# Fitting a nanobody to a helical Paenibacillus protein

The surface this nanobody covers is mostly helix, a stretch of leucines, isoleucines and aromatic rings broken by acidic side chains and bordered by loops. It belongs to a helix-turn-helix conjugative transposon-like domain-containing protein from Paenibacillus. Every structure and binding effect here is a computational prediction, with no experimental measurement behind it.

Target sequence: MEKKVPQISLSEDEFIELLLLARQNNKEATLRLIQHFEDDILYLSKFINMPSEDAVQSIKLELLQLIKHGSYGCITSD

Starting nanobody: QVQLQESGGGLVQPGGSLRLSCAASGRTFKLPTMGWFRQAPGKGREFVASIDGIFGTLDYTDSVKGRFTISRDNAKNTMYLQMNNLKPEDTATYYCARYFAFPLLTSNEELFHWGQGTQVTVSS

Numbering runs sequentially along each chain, without an antibody scheme. Each round makes replacements in the binder and compares the result with the parent sequence, the best design up to that point.

## CDR1 and CDR3 along the helices

Round 1 combines L31I, Y99R and A101G. The binder's Leu31 rests on the target's Phe37 and Asp40, with a backbone hydrogen bond to the latter. Tyr99 grazes target Cys74, and Ala101 meets target Ile75. Introduced into the parent sequence, the replacements produce a predicted loss in binding. The variant has no reliable pose, so its contacts are unknown and no single change can be blamed.

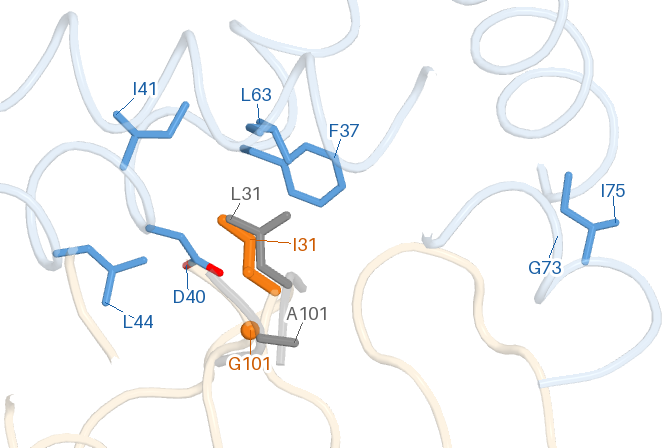
L31I and A101G near target Phe37, Asp40 and Ile75, with old side chains gray, new ones orange and target residues blue. The close-ups each come from a single predicted structure, whose polar contacts are dashed; the description keeps to bonds found in a majority of the models.

Round 2 tries Y99L alone, exchanging the ring that skims the target's Cys74. Within the binder, this change decreases predicted affinity, and the pose is again uncertain. So faint a contact hardly explains the loss. The tyrosine may instead help support CDR3.

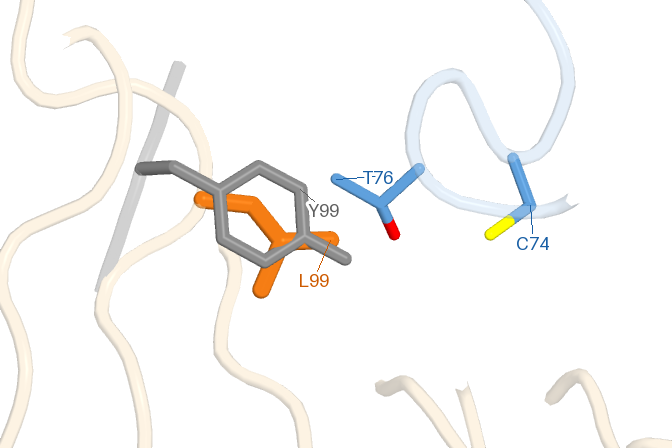
Y99L, overlaid on the parent's pose, near target Cys74 and Thr76.

Round 3 makes F100N, P103H, N108F and L111M. On the target, Phe100 touches Leu44, Pro103 touches Glu62 and Tyr72, and Leu111 touches Leu44 and Phe47. Asn108 lies against that same Phe47 and hydrogen-bonds to its backbone. The set greatly weakens predicted binding, leaving no dependable pose. Losing an oily ring and a hydrogen-bonding amide together could account for this.

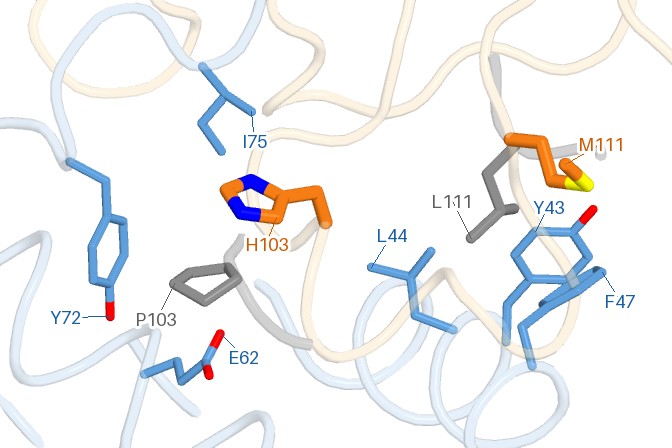
P103H and L111M, overlaid on the parent's pose, with target Leu44, Phe47, Glu62 and Tyr72.

## CDR2 and the neighboring loops

Round 4 brings G53W, I54L, F55L and T57S. The binder's Gly53 and Thr57 have no lasting contact. Ile54 meets the target's Leu19, Leu63 and Leu66, while Phe55 meets its Leu19, Arg23 and Gly70. Together the replacements produce a predicted gain in binding, and all pass into the parent sequence.

Leu54 now reaches target Phe37 in place of Leu19, and Leu55 trades target Arg23 for Ser71. Ser57 hydrogen-bonds to the backbone of that serine, while Trp53 only brushes target Phe15. A closer nonpolar fit with a polar anchor at its edge is a plausible reason, though the credit belongs to the group.

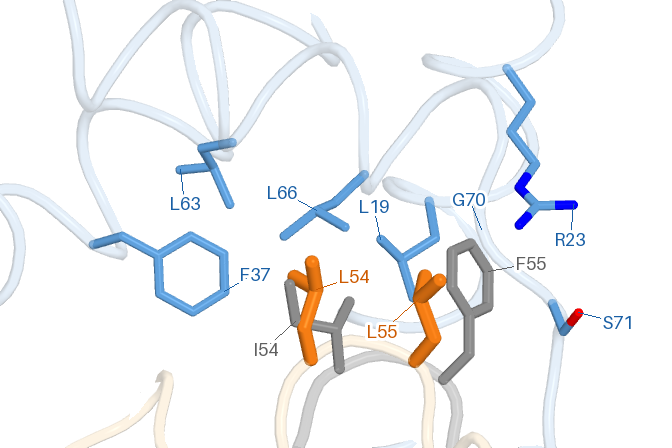
F55L and I54L among target Leu19, Phe37, Leu63, Leu66 and Ser71.

Round 5 tests K30I, W53Y and F100Y. The binder's Lys30 lies against target His36 and Phe37 and bonds through its backbone to Asp40. Trp53 skims target Phe15, and Phe100 touches target Leu44. The combination decreases predicted affinity. All the new residues keep their partners, with Tyr53 settling more fully on Phe15. Elsewhere, however, Leu55 loses target Leu19 and Phe102 loses target Leu63, so the cost may come from looser packing nearby.

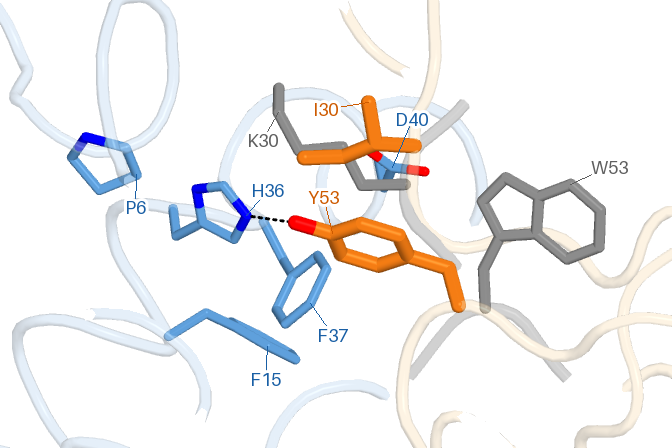
K30I and W53Y beside target Phe15, His36, Phe37 and Asp40.

Round 6 makes L54P, S57T and P103S. Leu54 sits against the target's Phe37, Leu63 and Leu66, Ser57 bonds to its Ser71 backbone, and Pro103 touches its Glu62. These changes sharply weaken predicted binding, and no trustworthy pose emerges. Proline at 54 is one suspect, since it shortens a well-placed side chain and constrains the backbone.

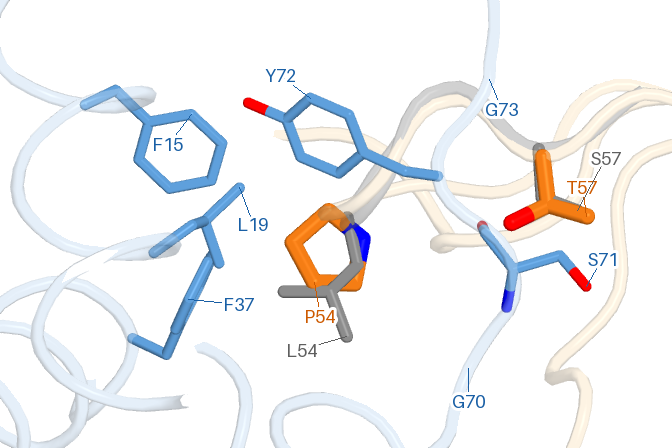
L54P and S57T, overlaid on the parent's pose, near target Leu19, Phe37 and Ser71.

## The middle of the helical face

Round 7 combines L31D, A101V and F102L. Leu31 contacts the target's Phe37 and Asp40, Ala101 grazes its Leu66, and Phe102 spreads across its Glu62, Leu63 and Leu66. In the parent sequence, the trio produces a large predicted loss in binding. With the pose unresolved, the reasons are guesses: aspartate could be repelled by Asp40, and leucine covers less surface than phenylalanine.

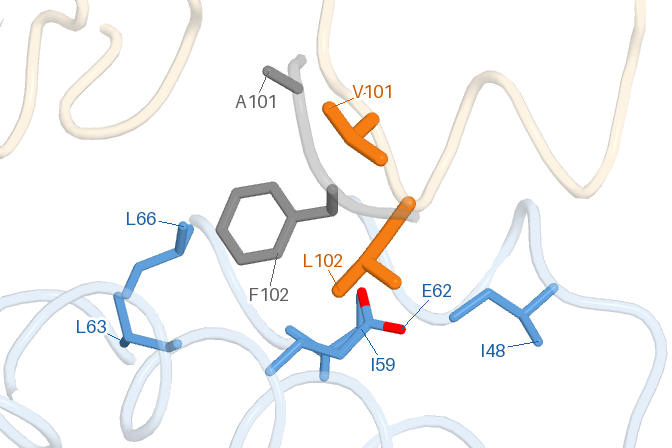
F102L and A101V, overlaid on the parent's pose, with target Glu62, Leu63 and Leu66.

Round 8 pairs F102L with K30I, L31V and L111W. Phe102 has the same partners as before, Lys30 and Leu31 hold the target's Phe37 and Asp40, and Leu111 meets its Leu44 and Phe47. Predicted affinity decreases steeply, with no credible pose. Every new side chain is hydrophobic, which suggests that oiliness alone is not enough and shape matters too.

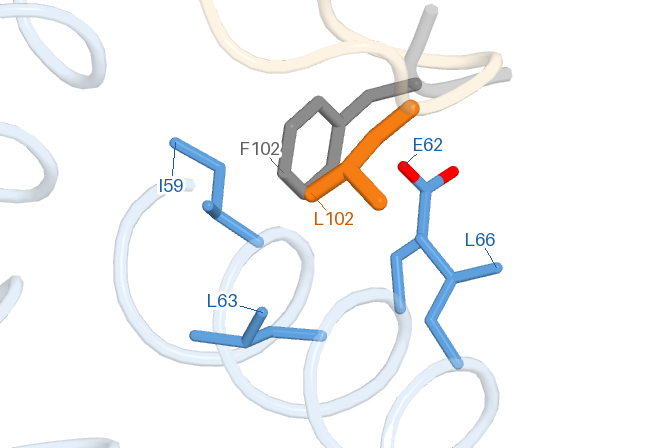
F102L beside target Ile59, Glu62, Leu63 and Leu66.

Round 9 is the single replacement F100V, at the ring that touches the target's Leu44. It greatly weakens predicted binding. The pose is uncertain, but the loss can be assigned to this position. Valine is short and branches next to the backbone, so it probably cannot fill the space the ring occupies.

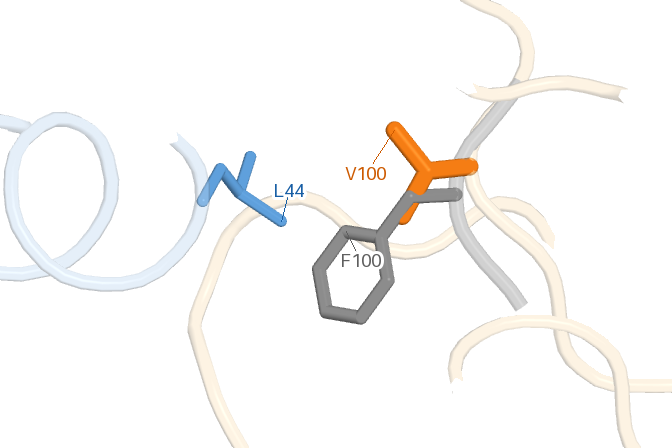
F100V next to target Leu44.

Round 10 makes S57D, L58K, F100G and F102N. Ser57 bonds to the target's Ser71 backbone, and Leu58 has no steady partner. Phe100 covers target Leu44, and Phe102 covers target Glu62, Leu63 and Leu66. The replacements produce a heavy predicted loss in binding, without a settled pose. Removing both rings likely strips much of the cover from the target's leucines.

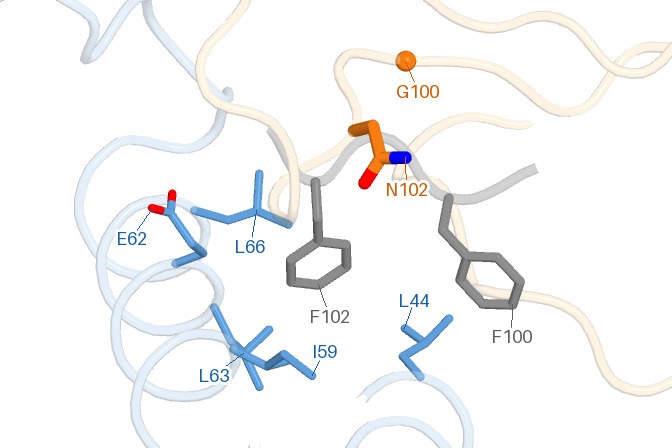
F102N and F100G with target Leu44, Glu62, Leu63 and Leu66.

## Around the rim

Round 11 tries F29V, L55W, P103H and L111N. On the target, Phe29 meets Asp40 and Tyr43, Leu55 meets Leu19, Gly70 and Ser71, Pro103 meets Glu62, and Leu111 meets Leu44 and Phe47. The changes markedly decrease predicted affinity, and the binder cannot be placed reliably. All three loops are altered, so lost packing and added bulk cannot be told apart.

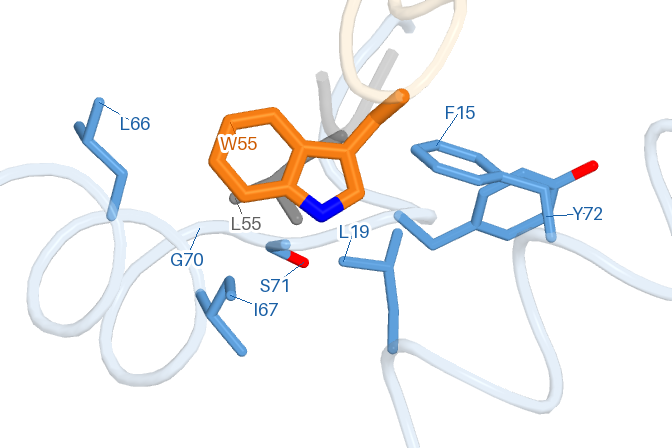
L55W near target Leu19, Gly70 and Ser71.

Round 12 makes P32S, at a CDR1 position with no steady target contact. It strengthens predicted binding and joins the parent sequence. Ser32 makes no lasting contact either, but the binder's Leu54 gains one with target Tyr72. The effect seems indirect: releasing proline's backbone constraint may let the loops settle differently.

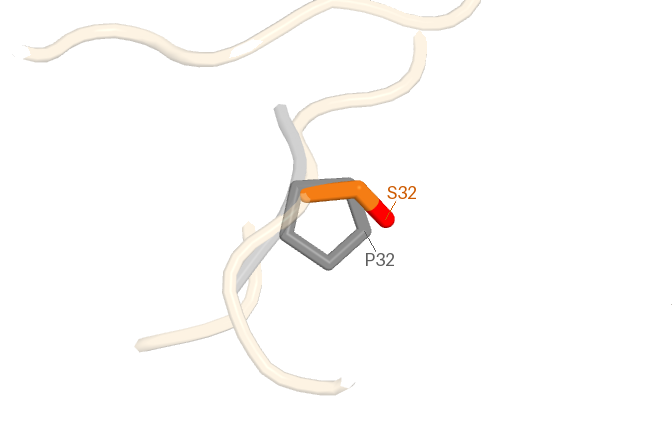
P32S, with no target residue close enough to be drawn.

Round 13 tests E110S, where the binder's glutamate leans on the target's Phe47. Introduced into the parent sequence, it produces essentially no net change in predicted binding and is not kept. Serine only grazes the ring, suggesting that this contact contributes little.

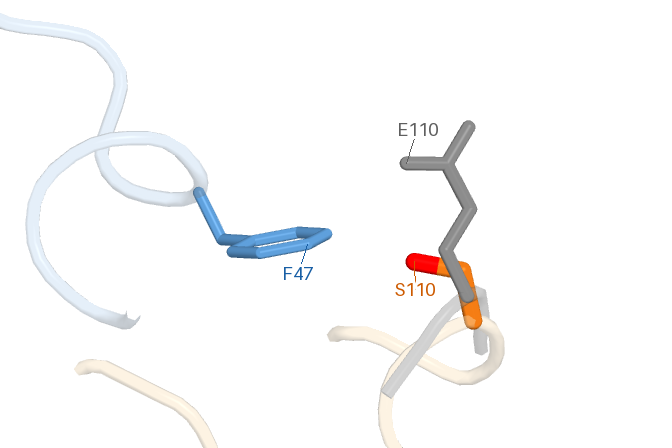
E110S beside target Phe47.

Round 14 combines D52F, A101S and P103S. Asp52 has no steady partner, Ala101 skims the target's Leu66, and Pro103 rests on its Glu62. Within the binder, these changes increase predicted affinity, and all are carried forward.

Phe52 now covers target Leu66. Ser101 brushes target Glu62, and Ser103 hydrogen-bonds to it through both backbone and side chain, which proline cannot do. The pose also shifts. The binder's Lys30 and Leu31 give up their backbone bonds to target Asp40, while Arg27 forms a salt bridge with it. Lys30 moves from target His36 to Phe15, and Leu31 gains target Leu63. Matching a ring to a leucine and hydrogen-bond donors to a carboxylate may explain the gain, though no replacement is isolated. P103S also appeared in round 6, a reminder that a losing group does not condemn each member.

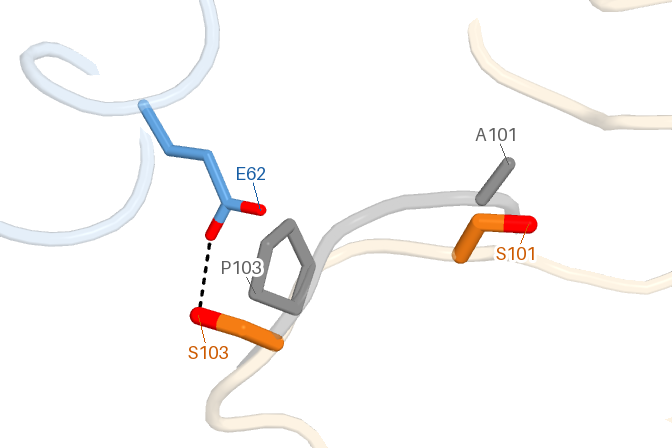
P103S and A101S beside target Glu62.

## CDR3 along the Phe47 edge

Round 15 makes T106S, E110S and F112Q. Thr106 now hydrogen-bonds to the backbone of target Phe47 through its own backbone and side chain. Glu110 touches that residue, and Phe112 has no steady contact. The set weakens predicted binding.

Ser106 loses its hold, Ser110 still touches Phe47, and Gln112 stays clear of the target. Asn108 picks up a bond to the Phe47 backbone, Leu111 moves from target Tyr43 to Leu44, and Phe102 loses that leucine. Since E110S was neutral in an earlier parent, suspicion falls on the other replacements. Threonine's methyl group may help hold its hydroxyl in place.

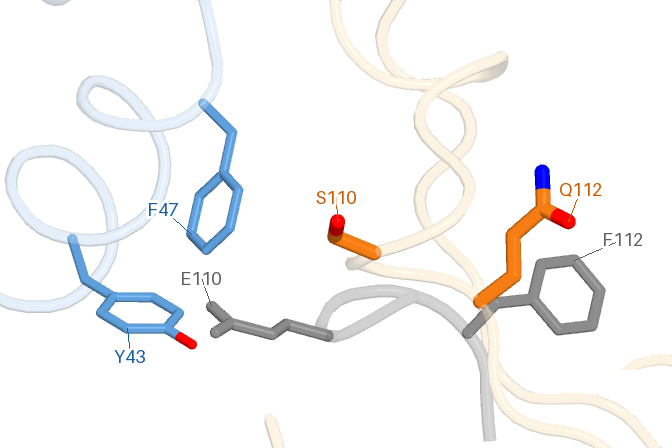
E110S and F112Q with target Tyr43 and Phe47.

Round 16 tries L104Y, at a leucine touching the target's Ile48. It produces no appreciable change in predicted binding, so the parent stays. Tyr104 keeps Ile48 and also reaches target Met50, suggesting room for a ring here but little reward.

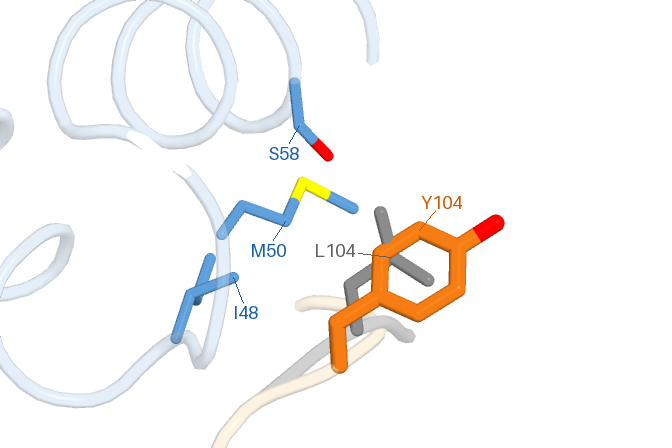
L104Y near target Ile48, Met50 and Ser58.

## What this surface wants

The best design is the one from round 14, carrying P32S, D52F, G53W, I54L, F55L, T57S, A101S and P103S. Its modelled interface is confident, and it is predicted to bind far better than the starting nanobody.

Final sequence: QVQLQESGGGLVQPGGSLRLSCAASGRTFKLSTMGWFRQAPGKGREFVASIFWLLGSLDYTDSVKGRFTISRDNAKNTMYLQMNNLKPEDTATYYCARYFSFSLLTSNEELFHWGQGTQVTVSS

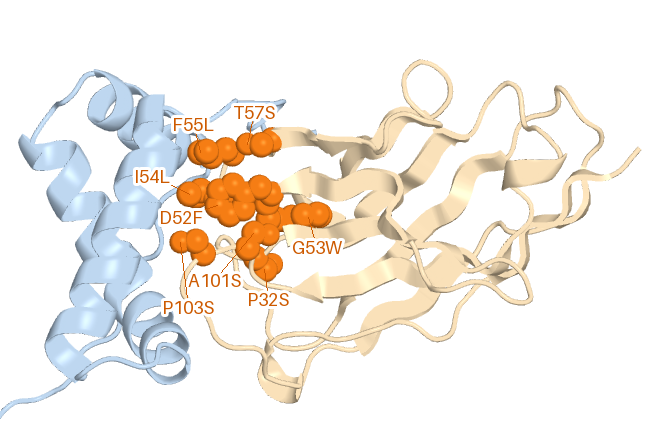
The final complex, with the target pale blue, the binder pale orange and side chains that differ from the start shown as orange spheres.

The predictions favor well-fitted hydrophobic side chains across the helices. The binder's Phe100 covers target Leu44, the contact most directly tested, and Phe102 spans target Leu44, Ile59, Leu63 and Leu66. Phe52 and leucines at 31, 54 and 55 cover the patch formed by the target's Leu19, Phe37, Leu63 and Leu66. Leucines at 105 and 111 flank its Phe47.

Around that core, the favored design supplies specific polar partners: Arg27 for target Asp40, Ser103 for target Glu62, and Ser57 and Thr106 for the target's backbone at Ser71 and Phe47. Serine is preferred to proline at binder position 32, while 104 and 110 tolerate the alternatives tried.

The predictions argue against shrinking Phe100 or swapping Tyr99 for leucine. Less directly, because these came in groups, they discourage replacing Phe102, putting proline at 54 or placing an acid at 31, beside the target's Asp40.